# Side-chain changes in a minibinder against a Bacteroidales AhpC/TSA domain protein

The target is an alkyl hydroperoxide reductase subunit C/thiol specific antioxidant (AhpC/TSA) domain-containing protein from Bacteroidales: MHWNRSFILISIALILSGCYSKEDQNKKVVQEWYGKTVVIPSSLKPKVAGRDTTISASEILDKDYNVLTFVDTTGCTECNMRLYDWRLLIEEVKQYSKEINFIFVIHSSNFDEISAFAVKNKFNYPLFYDYDNSFAKANKNLPAQPEFQSFLLDNEGKVILVGNPVKNKSLWKLYKKQMEIYDKSDS

The starting design is a 67-residue minibinder: GVDYSKFTAEEQDFIRFVLEEAIEALEASGNDNATVYVLIAVPSGEIDETLNLEEAKEALARVRAVM

Predicted starting complex, target first:
């Protein structure tokens, strides 16, 4: 039993000058989602490099810690997904003995482009295609800003961190600390 | 302000870690008006603060003073 960290919530939101209303909105996003249980629909279709996979729904949330990222590429075809950067984080985590799930839920107007993008970036980890946008329907008021479209989840789907750690060194250190893979040399 | 002495030594060390990372993020932003929101919930209490760089440094000094 290694759950003493489940009582700790950490969020860091970096708020740029000149917009105090944005600062309040960022705080409200963290307050709304911390401690909430995310619903993962059974309708999600897992694919690896565009090919169907045998990953079952029972393997979603089957580890103590699960990093969930949700992306809607409708209206932006270039790279809201950041698959290269996510691959680097996944590969770093594999250096530790603790197993961590990385869950990517993708809604798009063009899933063939998503599959092609995964192949182009040599991203050989599962992407869960959300054809019906069921994730957003099951989870009202999901953050719209890309910097808030990732959650650290416990094994029950409860949010213990809010924020996308890609290109955010401090947030990634907090993620590792919460996932019990933080080394004091990283300080 | 926050009374850091009410937290356990383990909780204080965690709060120090979070504040150090908050300061690093604020310094890396290159924006003097940047703020960070810190929400820490531990058994002994909760910290719910929006901090600029100066305030984060002051908070860090205060938690270190009771450690």
């Amino acid at each position: 039993m290694h759950w003493n960290r489940s009582f700790i919530l950490i969020s860091i939101a970096l708020i740029l000058s000149g917009c105090y209303s944005k600062e309040d909105q960022n705080k409200k996003v963290v307050q709304e989602w911390y401690g909430k249980t995310v619903v993962i629909p059974s309708s999600l279709k897992p694919k690896v490099a565009g090919r169907d996979t045998t990953i079952s729904a029972s393997e979603i949330l089957d580890k103590d810690y699960n990093v969930l990222t949700f992306v809607d590429t409708t209206g932006c075809t270039e790279c809201n997904m950041r698959l290269y950067d996510w691959r680097l984080l996944i590969e770093e985590v594999k250096q530790y003995s603790k197993e961590i799930n990385f869950i990517f839920v993708i809604h798009s107007s063009n899933f063939d482009e998503i599959s092609a993008f995964a192949v182009k970036n040599k991203f050989n980890y599962p992407l869960f295609y959300d054809y019906d946008n069921s994730f957003a329907k099951a989870n009202k008021n999901l953050p719209a800003q890309p910097e808030f479209q990732s959650f650290l989840l416990d094994n029950e789907g409860k949010v213990i961190l809010v924020g996308n750690p890609v290109k955010n060194k401090s947030l990634w250190k907090l993620y590792k600390k919460q996932m019990e893979i933080y080394d004091k040399s990283d300080s | 302000g926050v009374d850091y002495s009410k937290f356990t030594a383990e909780e204080q060390d965690f709060i120090r870690f979070v504040l150090e990372e908050a300061i690093e993020a604020l310094e890396a932003s290159g924006n003097d008006n940047a703020t960070v929101y810190v929400l820490i919930a531990v058994p002994s209490g909760e910290i719910d603060e929006t901090l600029n760089l100066e305030e984060a440094k002051e908070a860090l000094a205060r938690v270190r003073a009771v450690m």

The site comprises a largely hydrophobic target strand with its flanking loops (F7 to S17), a helix bearing E23, K27, V30 and Q31, and a helical patch around S170, K173, L174 and K177. The binder's first strand pairs with the target strand, and its first helix lies against the patch.

All structures and outcomes here are computed, with each verdict drawn from a model's rating of the interface and none from experiment. Each variant is made from, and compared with, the best design so far, called the parent sequence.

## F14->I/I40->W

This pair of changes is predicted to be strongly deleterious, and the binder can no longer be placed reliably. In the parent sequence, F14 on the first helix rests against target I8, I10 and K177, while I40 on the first strand only grazes target L9. Isoleucine may fail to fill the ring's space, or tryptophan may crowd the paired strands; the variant cannot separate these effects.

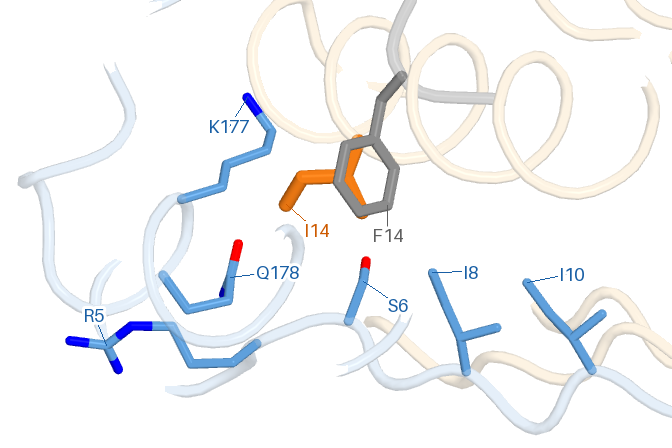
F14->I beside target I8, I10, K177 and Q178, with the old side chain gray, the new one orange and target residues blue. The close-ups each come from a single predicted structure, whose polar contacts are dashed; the discussion ignores those that don't recur across predictions.

## E11->Q/A41->R

Predicted affinity is higher, and both changes are carried forward. Binder position 11, in the first helix, has no consistent target contact as either residue. On the strand, A41 makes a backbone hydrogen bond with target I8, whereas R41 lightly brushes target F7, I8, L9 and Y34. Arginine's longer reach may help, but such faint contacts do not clearly explain the gain.

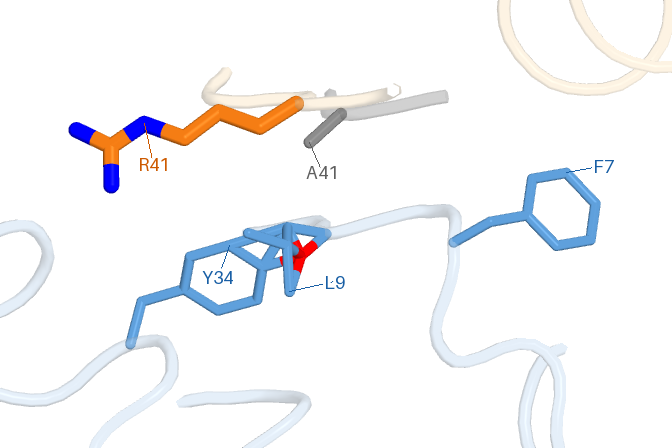
A41->R with target F7, L9 and Y34.

## E21->Y/T35->I

The variant is far inferior by the score and yields no dependable model of the complex. Binder E21 hydrogen-bonds to target S170 and forms a salt bridge with target K173, while binder T35 pairs through its backbone with target I15. Tyrosine may be too bulky for the helical patch, and isoleucine removes a hydroxyl from the strand. Either could be responsible.

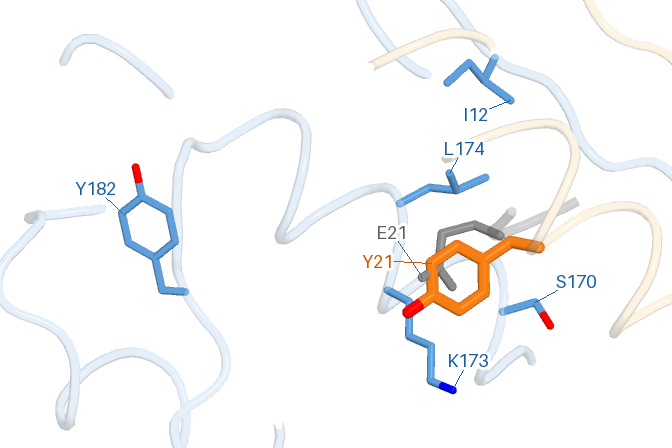
E21->Y among target I12, S170, K173, L174 and Y182.

## E24->I/A34->V

Together these changes are predicted to be neutral, so the parent sequence stays. Helix residue E24 gives up its salt bridge with target K173, and isoleucine only skims target S170. In a binder loop, V34 sits more firmly against target L16 than alanine does, and binder L39 gains contact with target Q31. Better packing may offset the lost charge pair.

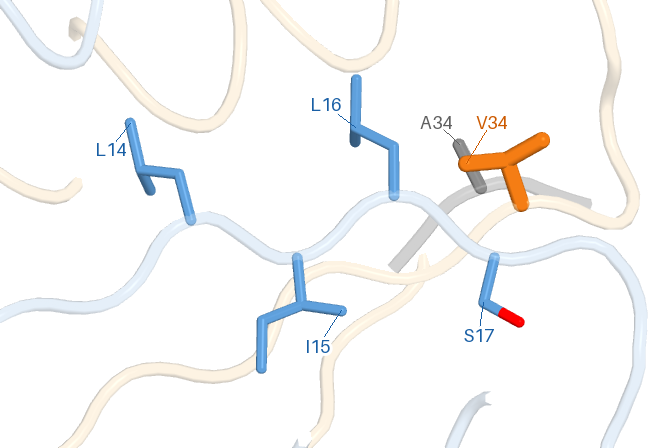
A34->V alongside target L14, I15, L16 and S17.

## F14->I/F17->T

Replacing both phenylalanines is predicted to destabilize the complex severely, leaving the binder's position uncertain. In the parent sequence, F14 contacts target I8, I10, L174, K177 and Q178, and F17, a helical turn away, contacts target K173, L174, K177 and Y182. Short, beta-branched residues probably cannot cover this surface, which includes the nonpolar stems of the lysines.

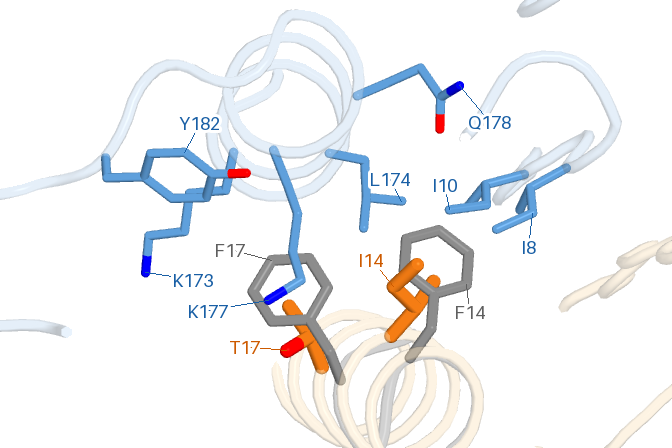
F14->I/F17->T with target I8, I10, K173, L174, K177 and Y182.

## F17->R/S29->Y

This variant is predicted to bind much more weakly, and no trustworthy arrangement emerges. Arginine replaces the binder's F17 ring with a positive charge beside target K173 and K177, where repulsion is plausible. Binder S29, late in the same helix, has only glancing contact with target L14 and L16, but a large tyrosine there could add to the damage.

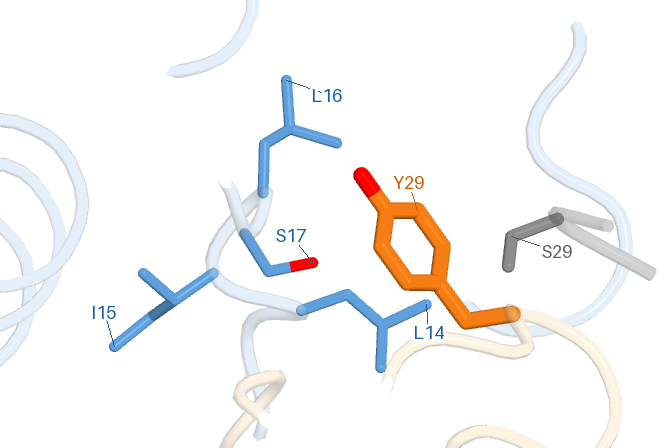
S29->Y near target L14, I15, L16 and S17.

## Y37->L/P43->Y

The combination is predicted to be deleterious. Binder Y37 pairs through its backbone with target A13, lies against target K27, V30 and Q31, and hydrogen-bonds to that glutamine. Leucine keeps only the K27 contact. In the binder's following loop, P43 leans on target F7, whereas Y43 scarcely reaches target N4 and S6. Binder L39 also shifts from target Y34 to L9, and a new backbone bond between binder R41 and target I8 evidently does not compensate.

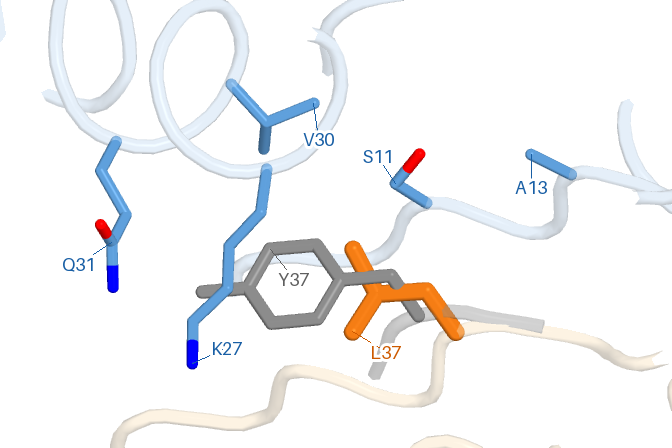
Y37->L with target S11, A13, K27, V30 and Q31.

## V36->L/L39->E

Predicted affinity is far lower, with no well-defined binding mode. Both strand residues have hydrophobic partners in the parent sequence: V36 meets target I12, and L39 meets target Y34. Partly burying a glutamate is likely to be costly, although leucine's different shape and weaker strand preference at position 36 may also matter.

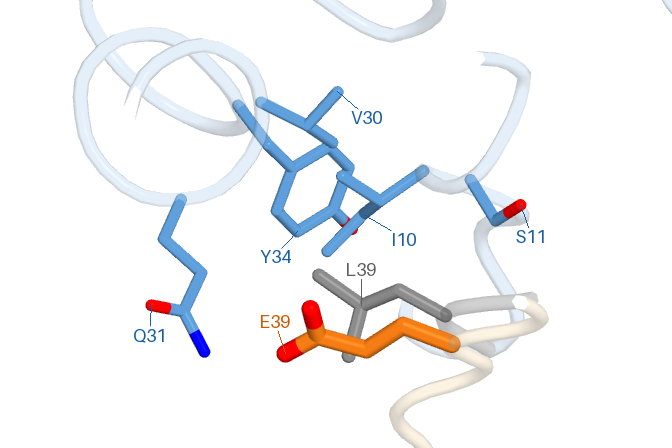
L39->E among target I10, S11, V30, Q31 and Y34.

## Y37->D

This single change is predicted to be highly deleterious, and the model no longer settles on a placement. The loss can here be assigned to binder position 37. Aspartate is probably too short and polar to span target K27, V30 and Q31 as tyrosine does, and it is a poor strand former. Any attraction to the nearby lysine appears insufficient.

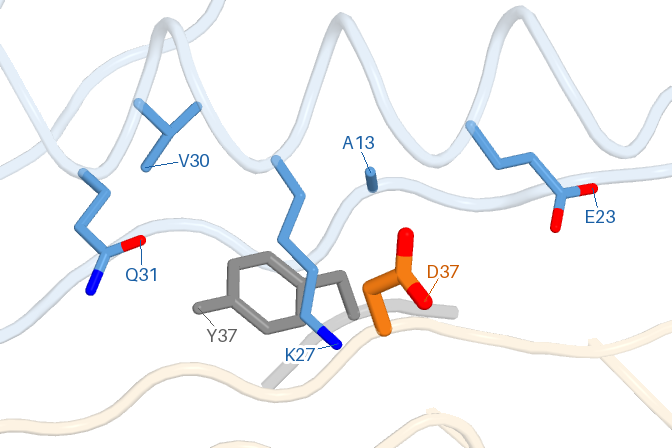
Y37->D facing target A13, E23, K27, V30 and Q31.

## F14->L

The leucine variant is inferior by the score. Binder F14 bridges target I8 and I10 on one side and target L174, K177 and Q178 on the other, but leucine retains only K177. Binder R16 also comes near the similarly charged target K184. Hydrophobicity alone therefore seems inadequate, and the breadth of the ring probably matters.

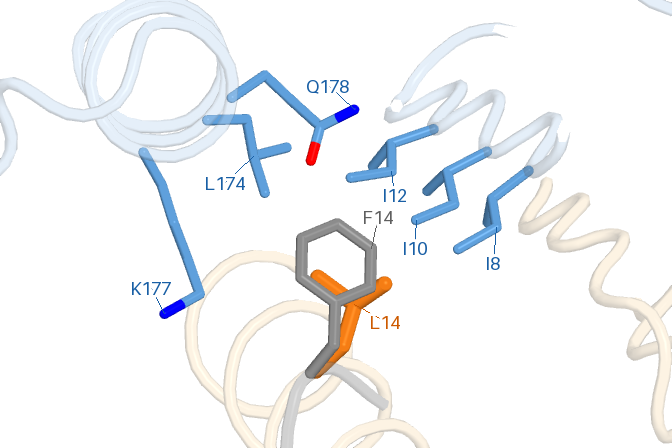
F14->L with target I8, I10, L174, K177 and Q178.

## E21->Q

Glutamine is predicted to be beneficial and enters the parent sequence. Binder residue 21 keeps its backbone hydrogen bond to target S170 and its contact with target K173. It loses the side-chain hydrogen bond and the salt bridge, but gains contact with target L174. A neutral side chain may be cheaper to bury here, since a salt bridge does not always repay the cost of stripping water from a charge.

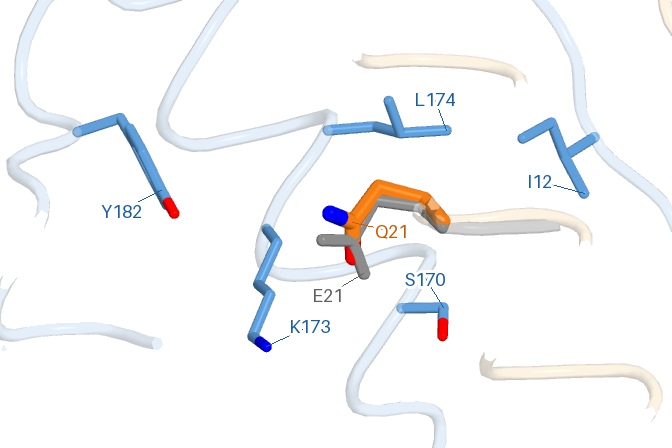
E21->Q beside target S170, K173 and L174.

## N31->F/L39->M

These changes are predicted to destabilize the complex. Binder loop residue N31 grazes target L16, and phenylalanine finds no lasting partner. Binder L39 fits against target Q31 and Y34, whereas methionine only brushes target S11, I12 and Q31. Binder Y37 also loses its packing against target Q31. The contacts suggest that branched leucine fits better than flexible methionine, though that change is not isolated.

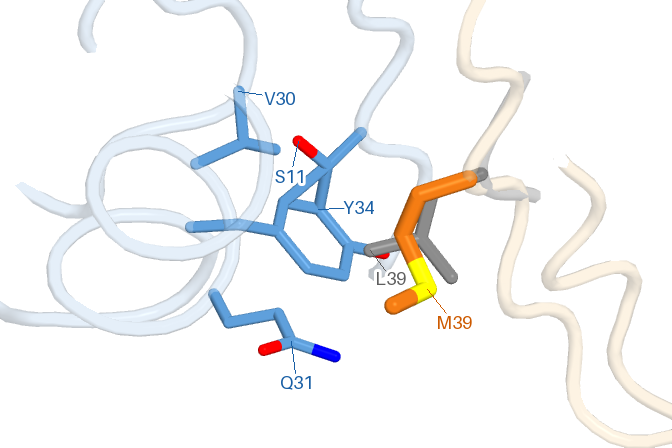
L39->M with target S11, V30, Q31 and Y34.

## F17->V/I40->E

The score ranks this variant as far inferior, and its docking is unreliable. Valine is much smaller than binder F17, which reaches target K173, L174, K177 and Y182. Glutamate puts a charge where binder I40 now rests on target I10. Each change plausibly removes useful nonpolar contact.

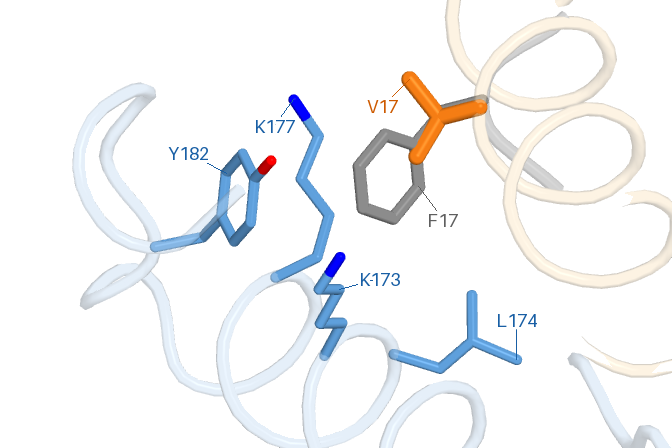
F17->V, superimposed on the parent sequence's pose, with target K173, L174, K177 and Y182.

## Q11->E/I40->M

The variant is predicted to bind more tightly and becomes the parent sequence. Binder position 11 returns to glutamate, trading a faint contact with target I8 for one with target W3. M40 contacts target I10, as isoleucine does. Elsewhere, binder P43 gains contact with target W3, but binder D48 loses its salt bridge to target K27 and binder R16 approaches the positive target K177. These mixed shifts leave the gain unexplained.

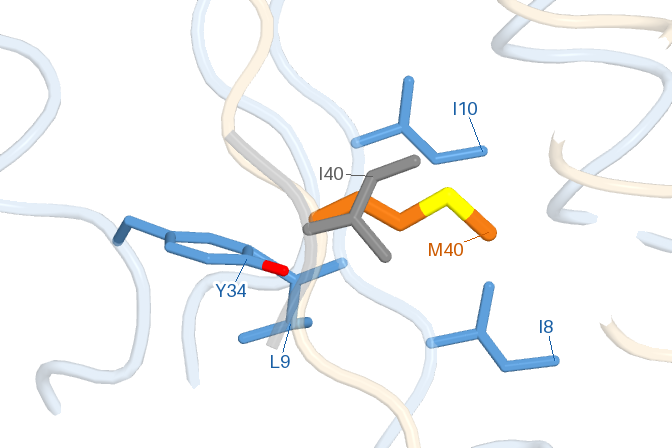
I40->M next to target I8, L9, I10 and Y34.

## N33->S/V38->H

The pair is predicted to be severely deleterious, with no credible placement of the binder. The old contacts say little, since loop residue N33 only skims target S17 and strand residue V38 only skims target S11. Histidine might disturb the binder's own packing, or serine might alter the loop leading into the strand.

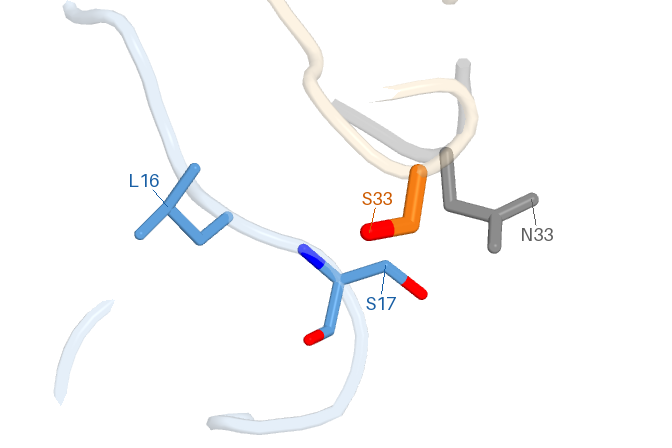
N33->S, overlaid on the parent sequence's pose, near target L16 and S17.

## E11->A/Y37->L

Predicted affinity is much lower. Alanine gives up only a marginal contact with target W3. Leucine again keeps target K27 while losing the contact with target V30 and the hydrogen bonds to target A13 and Q31. The binder shifts, so that its F14 moves from target I8 to I12 and its V18 leaves target I10. In light of Y37->D, loss of the tyrosine is the likelier cause.

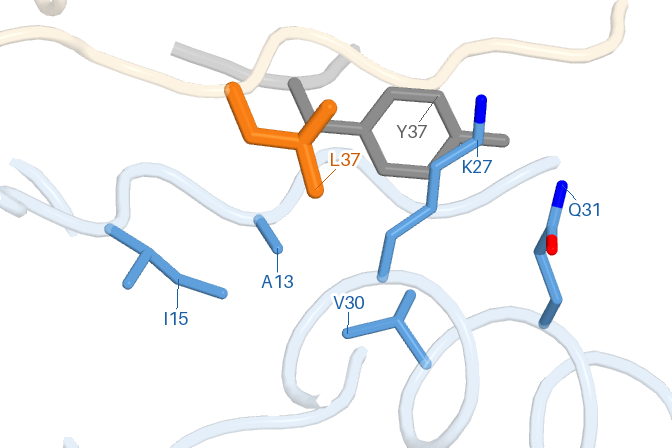
Y37->L among target A13, I15, K27, V30 and Q31.

## Q21->I/V38->I

The two isoleucines are predicted to stabilize the complex, and both are kept. Binder I21 lies against target S170 and K173 without the earlier backbone hydrogen bond, while binder E24 gains a hydrogen bond to target S170. I38 has only light contact with target S11 and I12. Added nonpolar bulk at either position may outweigh the losses elsewhere: a hydrogen bond from binder T35 to target I15, and the contacts of binder V36 and V42 with target I12 and I8, respectively.

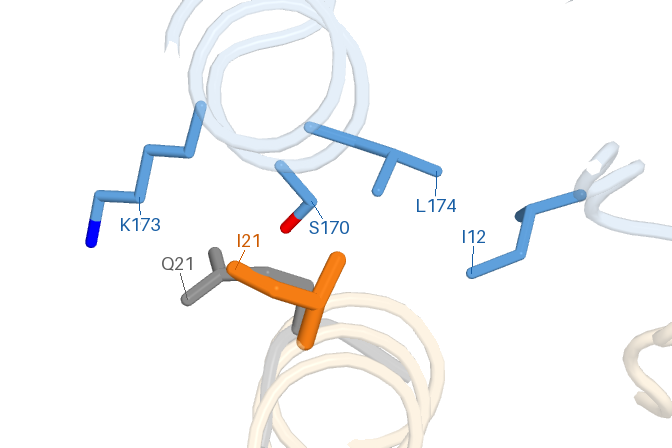
Q21->I with target I12, S170, K173 and L174.

## N31->D

This change is predicted to be neutral and is not retained. Binder N31 just reaches target S17, and aspartate just reaches target G18. A loop position at the rim probably remains hydrated enough to accept a charged residue of similar size.

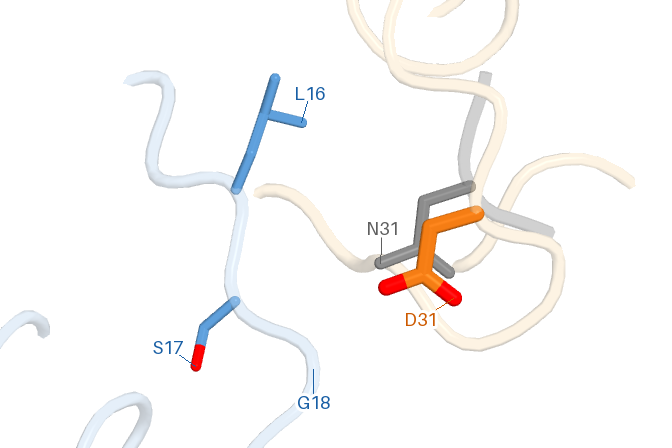
N31->D near target L16, S17 and G18.

## The resulting design

The best design overall comes from the Q21->I/V38->I variant and is far superior to the start by the score. Its net changes are E21->I/V38->I/I40->M/A41->R, and its interface is modelled with confidence.

Its sequence is: GVDYSKFTAEEQDFIRFVLEIAIEALEASGNDNATVYILMRVPSGEIDETLNLEEAKEALARVRAVM

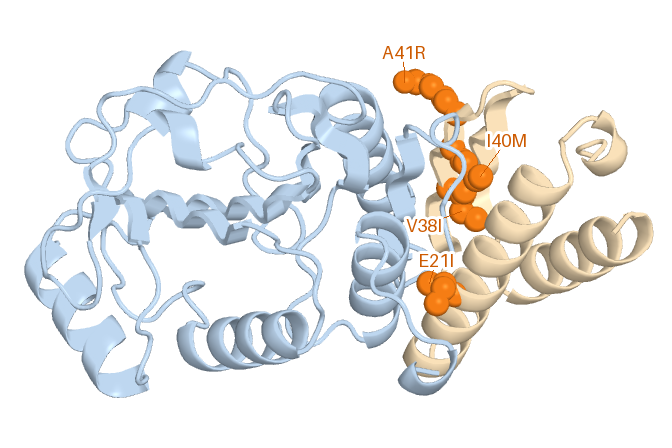
The whole final complex, with the target pale blue, the binder pale orange and side chains that differ from the start as orange spheres.

## What the target wants from a binder

The predictions favor a binder that pairs with the target strand and covers the surfaces beside it. In the final model, binder Y37, L39 and R41 form backbone hydrogen bonds with target A13, S11 and L9. Tyrosine is favored at 37, where it spans target I15, K27, V30 and Q31. Paired changes give more tentative support to leucine at 39 and arginine at 41, both against target Y34, to methionine at 40 against target I10, and to a branched nonpolar residue at 38.

On the binder's helix, the predictions favor aromatic rings: F14 against target W3, I10 and K177, and F17 against target L174, K177 and Y182, although F17 is never changed alone. Position 21 does best with an uncharged residue of moderate size, while E24 supplies the salt bridge to target K173.

The changes to avoid, by these predictions, are replacing the rings at 14, 17 or 37 with smaller or charged residues and placing acidic side chains at strand positions 37, 39 or 40. Charge appears easier to accommodate at the rim, as at binder positions 11 and 31.